# A minibinder against a Parcubacteria DUF3800 domain-containing protein

The binder covered a surface assembled from distant parts of the target chain: the extended N-terminal segment, a helix ending in a proline-containing loop, a nearby serine–glycine–asparagine loop, and a lysine-rich stretch close to the C terminus. The target was a DUF3800 domain-containing protein from the unclassified Parcubacteria group, and the sequence used may represent just one domain of it.

Target sequence: MKTIQTKLHYGFLDESGILEKKTNTGNYFIISAVIVGNPNELSRIIKNARQKARGKFKMHSIFKASKENRGFVKIVLEEIAKTNSGIIAGIWDKKKDNFKEGKNKLYARLIAETAENALDIYPRLDLVIHKRYTSPHIREFISKEMSQVVGSGNFLSVSHRSEIECRQLELADAVAWAIFQKYNNKDDSFYRIIKKLIQKENKLSA

Starting binder, 82 residues: QSKEEIEIAARSISRKFRKILSKIKATDDLEEKQRLASQGRSLHASVDLDEDDDDDDEDIKELKKLRRRFVQVDKEVQAELQ

Predicted complex (target, then binder):
């Protein structure tokens, strides 16, 4: 009897930047997913980083790269770089934005396109999305867009969680922020730390 | 796992390997080749296949062939990067 077994991968997705075109919000919106075969490999990353940073930096109880000392962010990124993770990055160019159906539907399409890109490499994916909105209406947009991109022969499961419910989302935050620095502030010093883990870095087309 | 589900999975994974191989062939950029090879290694690691069997259906035979071709191309890319 012939079988094909495909391994389930676990993805943790966050975004960086502001999707609306506003003064001083930068030209790019970043979506990234950190994907791993065993999510337990990620569970100690922040703890290990905090131990290395102890006495050197003031640190928050919930990691947020935009609010933490940049030296501490580099330590977190270095710990991520030691893992067997893959990173899928989606880059939205706000200057090319001619999307007419509203911000929430655009967000849903960008998330789904990023998931589609991940499925090219990880055919069975359990994706945790950082809970950005509490509204069921927005999550319905995301669910609809996801069903349209999953494709035959793939498996995609999606859930929405906060950092308290899923600490691996703190790592997705760090990665998304590092990529944001490259695109919006022309500073790739954080990006370079995790560059070797990046499997795809795609301009999104929505 | 039904026969049809196996065939659909085999064709889907074969398309993914073909896409990666085509992109490697289309570029002269060594950094891009390295990134594409890494994608192929991740896909290879996510798929578990038995050894060749003359009784394999056509879709499984094609997948096994593409996977072997990828392994050879990955070796060539790694040699080029040395």

Every structure and every effect on binding described here came from computation, and none was measured.

In the starting model, binder helix 1 lay against target Asp120, Pro123 and Ser152 to Asn154. Helix 2 ran from target Lys195, past Gln199 and the Ile121 to Pro123 patch, to Lys7. The acidic loop after helix 2 followed the target's N-terminal segment. A script chose the edits, all of them in the binder, and each mutant was compared with the parent sequence, meaning the best design up to that point.

## The contact face of helices 1 and 2

E31D shortened a helix 2 glutamate that formed a salt bridge with target Lys195. By the score, the mutant was level with the parent sequence, which stayed in place. Asp31 kept the charge but made no steady contact with the target, presumably for lack of reach. Losing this salt bridge at no evident cost suggested that it contributed little.

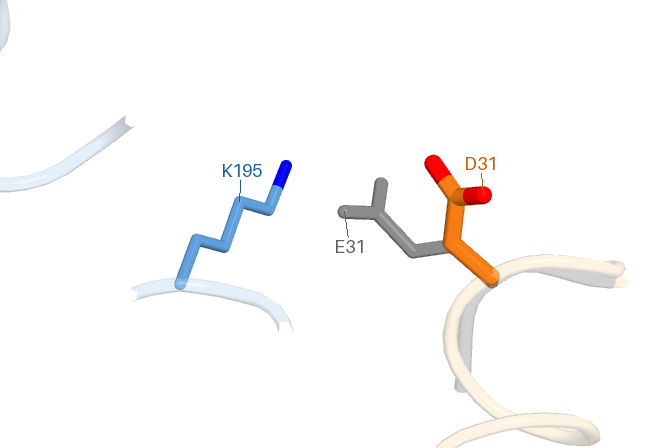
E31D near target Lys195, with the old side chain in gray, the new one in orange and target residues in blue. Each close-up shows one of several predicted models, with close polar atoms joined by dashes; only those that persist from model to model count as bonds in the text.

Binder Leu43, further along helix 2, rested against target Pro123, and L43Y replaced it with a larger aromatic residue. The result was far inferior by the score and was discarded. No reliable binding pose emerged, so there were no new contacts to read. Leucine offers a compact nonpolar surface to a proline ring, and tyrosine may have been too bulky or too polar for that spot.

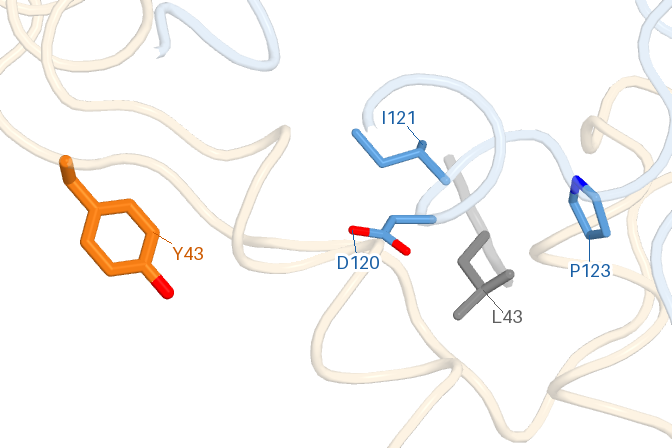
L43Y overlaid on the parent pose, with target Asp120, Ile121 and Pro123.

The next mutant combined S12E, K16R and E31R. Binder Ser12 had hydrogen-bonded to the backbone of target Ser152 and touched Gly153. Binder Lys16 had lain against target Asp120 and Pro123 while hydrogen-bonding to Asn154, and binder Glu31 had paired with target Lys195. This combination proved inferior by the score and was not kept. The binder adopted a different pose, in which none of the new side chains held a steady contact. A larger residue beside the target backbone, a broader basic group and a charge reversal facing a lysine were all plausible causes, but could not be separated.

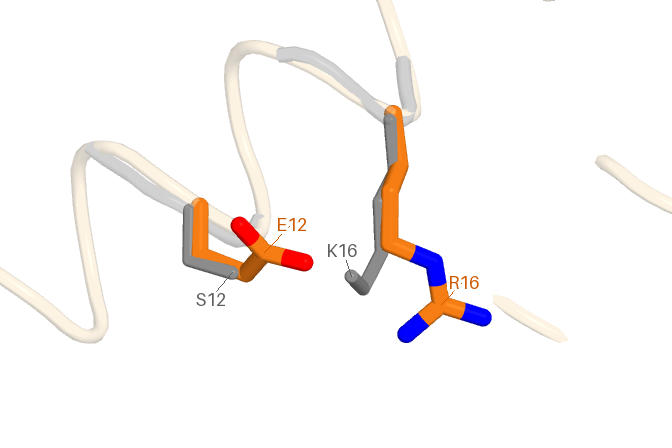
K16R and S12E, with the parent overlaid on the mutant's pose and no target residue near enough to draw.

S46N altered the end of helix 2, where binder Ser46 shared a backbone-to-backbone hydrogen bond with target Lys7. The score placed it far below the parent sequence, and the edit was dropped. The complex could not be modelled with confidence. Asparagine could in principle make the same backbone bond, but such bonds bring two chains close together, and there may have been room for only a small side chain.

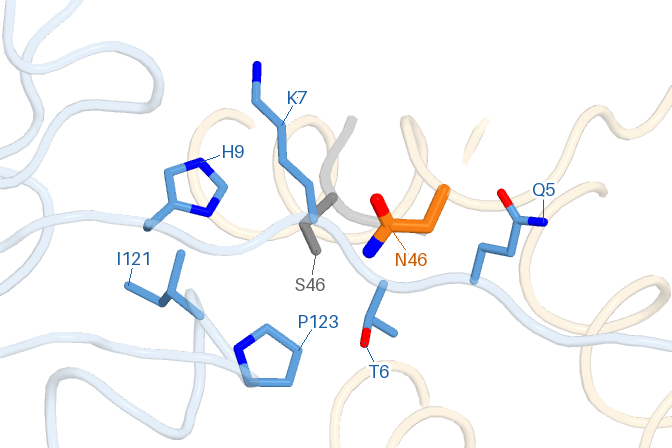
S46N overlaid on the parent pose, with target Gln5, Thr6, Lys7, His9, Ile121 and Pro123.

K16R was then tried alone, replacing the lysine that touched target Asp120, Pro123 and Asn154. Although it conserved the charge, it was far inferior by the score and was rejected. The model gave no dependable pose. Positive charge was evidently not enough, and the slim lysine tip probably fitted between the two target loops more easily than a broad, flat guanidinium group.

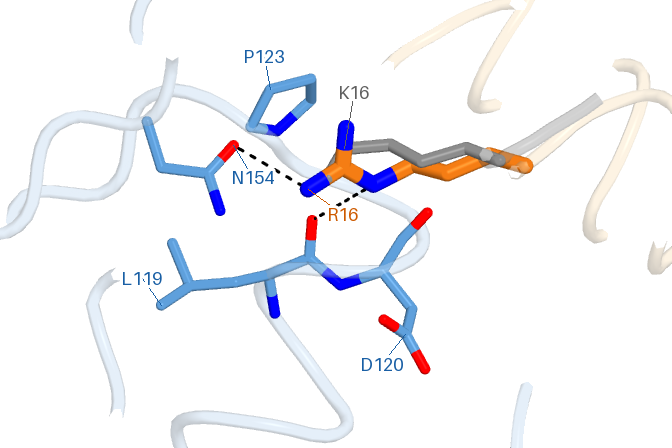
K16R with target Leu119, Asp120, Pro123 and Asn154.

E31Y put an aromatic ring in place of the glutamate paired with target Lys195. This mutant was markedly inferior by the score, leaving the starting design as the parent sequence. Its placement on the target was uncertain. Loss of the salt bridge was an unlikely explanation, since Asp31 had lost it harmlessly. The ring's bulk or the missing negative charge may have mattered, but the contacts did not settle this.

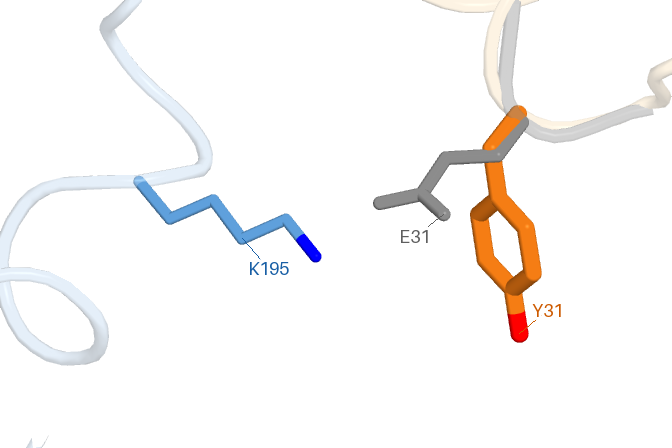
E31Y overlaid on the parent pose, with target Lys195.

## The acidic loop and the target's N terminus

D53E lengthened a loop aspartate that lay against target Lys2 and formed a salt bridge with it. The mutant was superior by the score and became the parent sequence. Glu53 itself only grazed that lysine, but the backbones of binder Asp52 and Asp54 now hydrogen-bonded to it, and binder Asp48 settled against target Gln5. The gain may have come from a rearrangement of the loop as a whole.

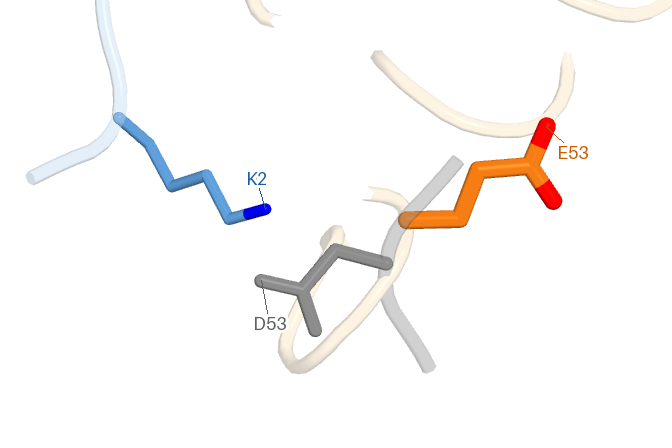
D53E beside target Lys2.

A10L, D48T and D54M came together. Binder Ala10 had only brushed target Ile4, binder Asp48 had touched target Gln5 and paired with its backbone, and the backbone of binder Asp54 had hydrogen-bonded to target Lys2. The mutant came out inferior by the score and was set aside. Leu10 did reach target Ile4, as did binder Val47, but binder Gln1, Ile6 and Ala9 lost their contacts with it. Thr48 kept only the backbone bond, and Met54 had no lasting contact. New nonpolar packing seemed to have displaced existing interactions, although no single edit could be blamed.

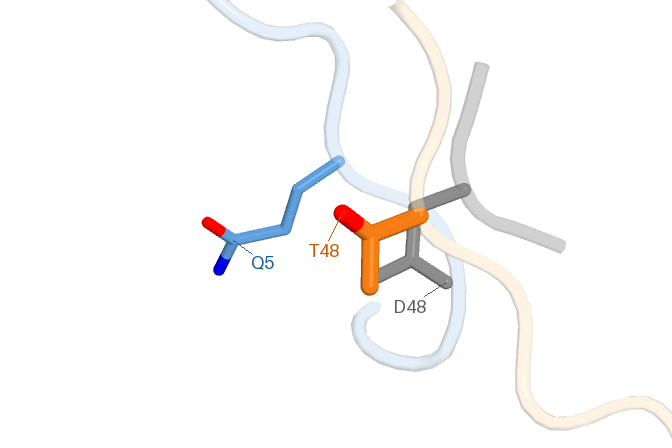
D48T beside target Gln5.

D57N removed the charge from a loop aspartate that had no steady contact with the target. It was superior by the score and was carried forward. Asn57 stayed clear of the target too, but binder Glu53 and Asp55 formed salt bridges with target Lys2. Meanwhile, binder Asp52 lost its bond to that lysine, and binder Ala9 and Leu49 loosened from target Ile4. The effect was apparently indirect, perhaps through reduced repulsion within a loop crowded with carboxylates.

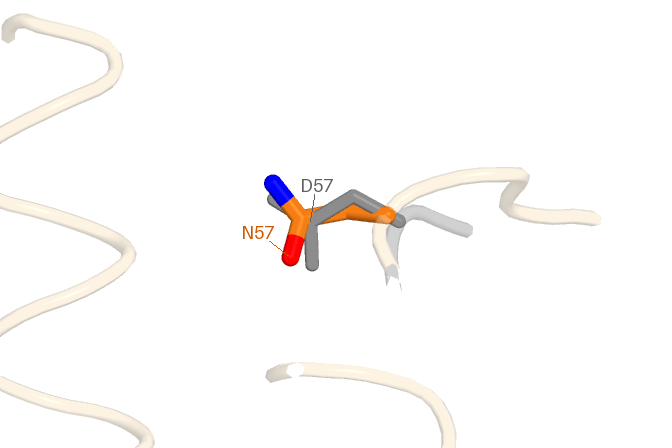
D57N, with no target residue near enough to draw.

D48E and L49M changed adjacent residues. Binder Asp48 had the side-chain contact and backbone pairing with target Gln5, while binder Leu49 lightly touched target Thr3 and Ile4. Superior by the score, this pair joined the parent sequence. Glu48 preserved the backbone bond, and Met49 made only a glancing contact with target Thr3. These contacts did not explain the gain or show which edit produced it.

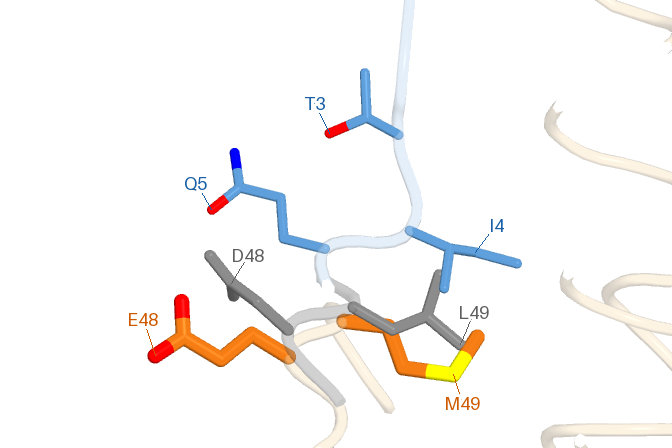
D48E and L49M along target Thr3, Ile4 and Gln5.

## The patch from target Asp120 to Pro123

K19G and L43K replaced, respectively, the helix 1 lysine that formed a salt bridge with target Asp120 and the helix 2 leucine on target Pro123. The mutant was far inferior by the score and went no further. No credible pose was found. Glycine removes the charged side chain and tends to destabilize helices, while lysine brings a charge to a nonpolar contact. Either could have been responsible, though the result agreed with L43Y in favoring leucine at position 43.

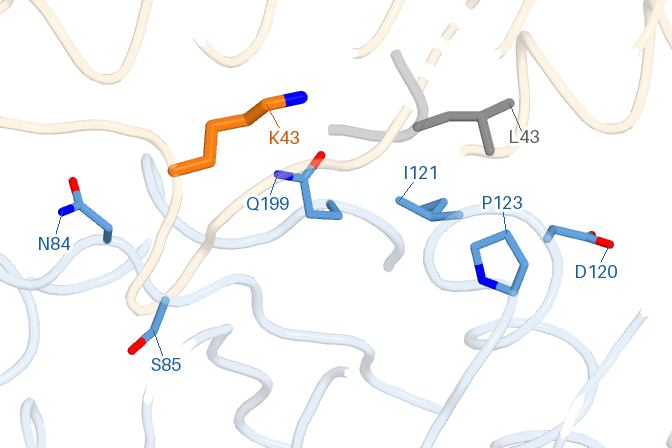
L43K overlaid on the parent pose, with target Asn84, Ser85, Asp120, Ile121, Pro123 and Gln199.

S42A removed the hydroxyl from a helix 2 serine that lay against target Tyr122 and hydrogen-bonded to target Gln199. The score rated this mutant superior, and it became the parent sequence. Ala42 kept the tyrosine contact without the hydrogen bond. Nearby, binder Arg35 shifted from target Gln199 to Ile198, bonding to its backbone, and binder Gln39 lost the bond from its own backbone to target Gln199. Alanine favors helices and suits an aromatic neighbor, which may have outweighed the lost polar contacts.

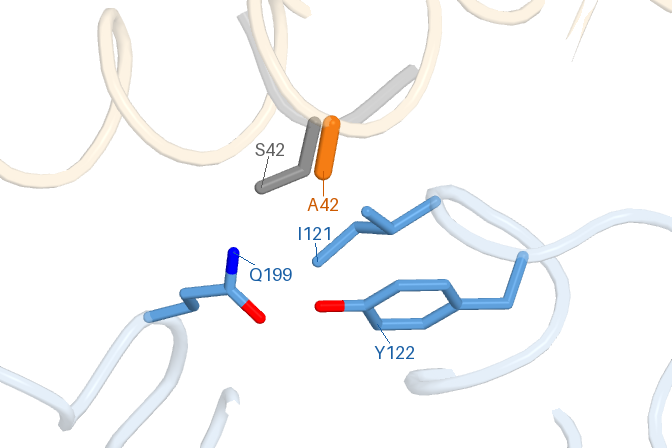
S42A with target Ile121, Tyr122 and Gln199.

## Around target Lys2

I60V trimmed a methyl group from a helix 3 isoleucine that rested on target Lys2. The mutant was neither superior nor inferior by the score, and isoleucine was retained. Val60 made just a faint contact with target Ile4, suggesting that the exact packing at this edge mattered little.

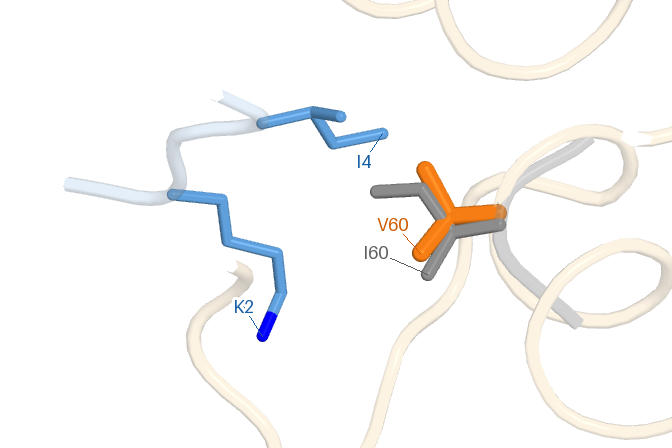
I60V near target Lys2 and Ile4.

E53D restored the original aspartate at a position that, by this stage, only skimmed target Lys2. The score was essentially unchanged, so Glu53 stayed. Asp53 touched the lysine just as lightly, and binder Asp50 moved against it. The earlier advantage of glutamate thus appeared to depend on its surroundings, which intervening edits had altered.

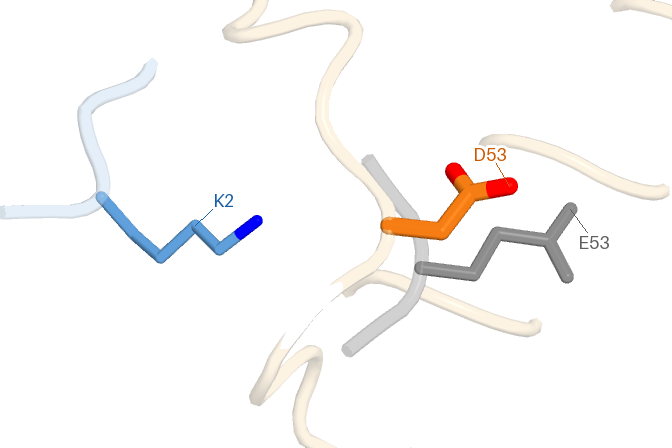
E53D beside target Lys2.

## The helices along target Asp120 and Gln199

Binder Gln39 lay against target Ile121, Gln199 and Lys200 and hydrogen-bonded to the backbone of that Gln199. Q39Y exchanged it for tyrosine. The mutant was far inferior by the score and was not adopted. It yielded no trustworthy pose. A flexible glutamine could both fit between two target segments and offer an amide to the backbone, which a rigid ring probably could not reproduce.

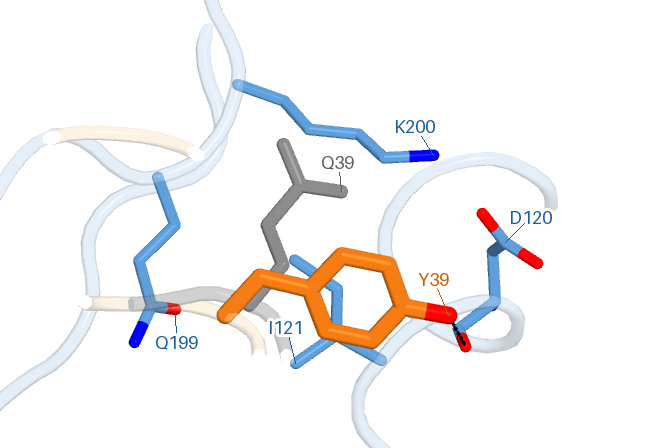
Q39Y with target Asp120, Ile121, Gln199 and Lys200.

R15E was paired with K16R. Binder Arg15 had been in marginal contact with target Ser152. Binder Lys16 had touched target Asp120 and Pro123 and hydrogen-bonded to target Asn154 and the Leu119 backbone. The pair was inferior by the score, and the parent sequence stood. Glu15 made no steady contact, whereas Arg16 kept most of the lysine's interactions and added a bond to the target Asp120 backbone. However, binder Ser12 and Arg35 lost their bonds to the target backbone, and binder Lys19 lost its salt bridge. Arginine could therefore be accommodated, but possibly at its neighbors' expense. The contribution of R15E remained unresolved.

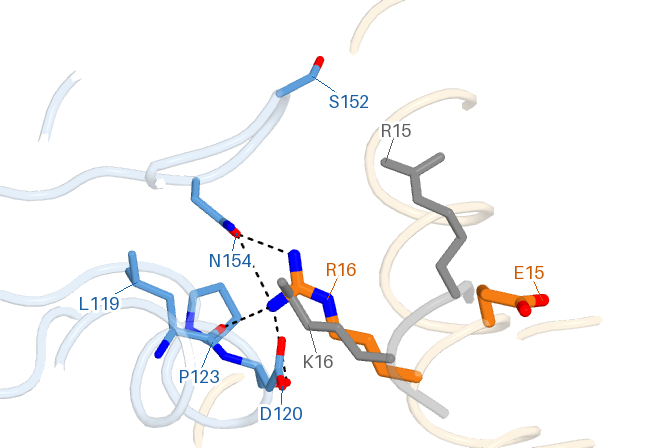
K16R and R15E with target Leu119, Asp120, Pro123, Ser152 and Asn154.

A9I, K19R and S38H spanned both helices. Binder Ala9 had again been resting on target Ile4, binder Lys19 had paired with target Asp120, and binder Ser38 had hydrogen-bonded to target Gln199. This mutant was superior by the score, and all three edits were kept. Ile9 presented a larger nonpolar side chain to target Ile4, Arg19 maintained the salt bridge, and His38 lay against target Leu197 and Gln199 in place of the hydrogen bond. Binder Gln1 and Ile6 gained contacts at the target's N terminus, while binder Arg35 lost interactions with target Tyr191 and Glu201. Fuller packing was a plausible reason, but the credit belonged to the set.

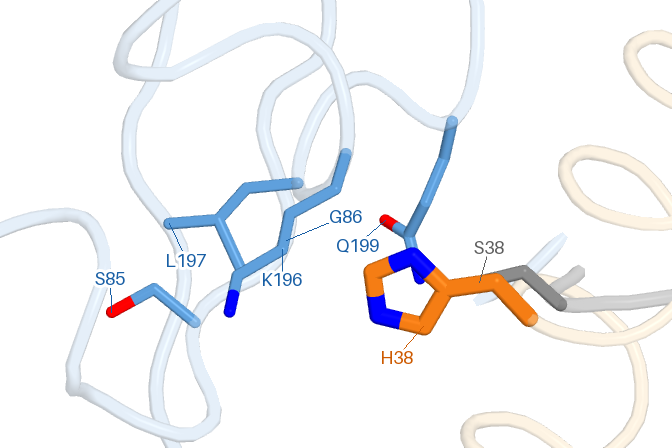
S38H with target Ser85, Gly86, Lys196, Leu197 and Gln199.

## The whole interface

The best design overall carried A9I, K19R, S38H, S42A, D48E, L49M, D53E and D57N. It was far superior to the starting design by the score, and its interface was predicted with confidence.

Final binder: QSKEEIEIIARSISRKFRRILSKIKATDDLEEKQRLAHQGRALHASVEMDEDEDDDNEDIKELKKLRRRFVQVDKEVQAELQ

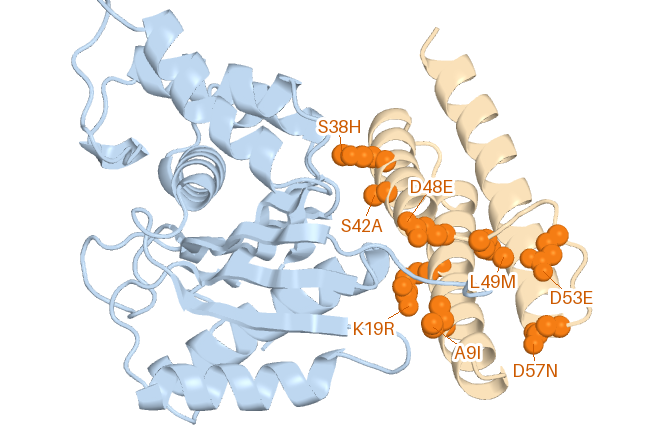
The final complex, with the target in pale blue, the binder in pale orange and side chains that differ from the start as orange spheres.

The predictions favored a close fit around target Asp120 to Pro123 and Gln199. On the binder, this meant slim lysine at 16, glutamine at 39 to bond to the target backbone, nonpolar leucine at 43 against target Pro123, and small residues at 42 and 46, alanine and serine respectively. The best design also kept serine at 12 beside target Ser152, a basic residue at 19 facing target Asp120, and histidine at 38 over target Leu197, although these positions were never tested singly.

Along the target's N terminus, the favored model paired the backbones of binder Ser46 and Glu48 with target Lys7 and Gln5. It surrounded target Ile4 with nonpolar side chains from binder positions 6, 9, 47, 49 and 60. The loop fared better with neutral asparagine at 57, and either acidic residue ultimately served at 31 and 53.

The predictions argued against tyrosine at 31, 39 or 43, asparagine at 46, arginine at 16, and the combination of glycine at 19 with lysine at 43. Overall, they favored adding nonpolar packing only where the existing contacts with the target backbone were preserved.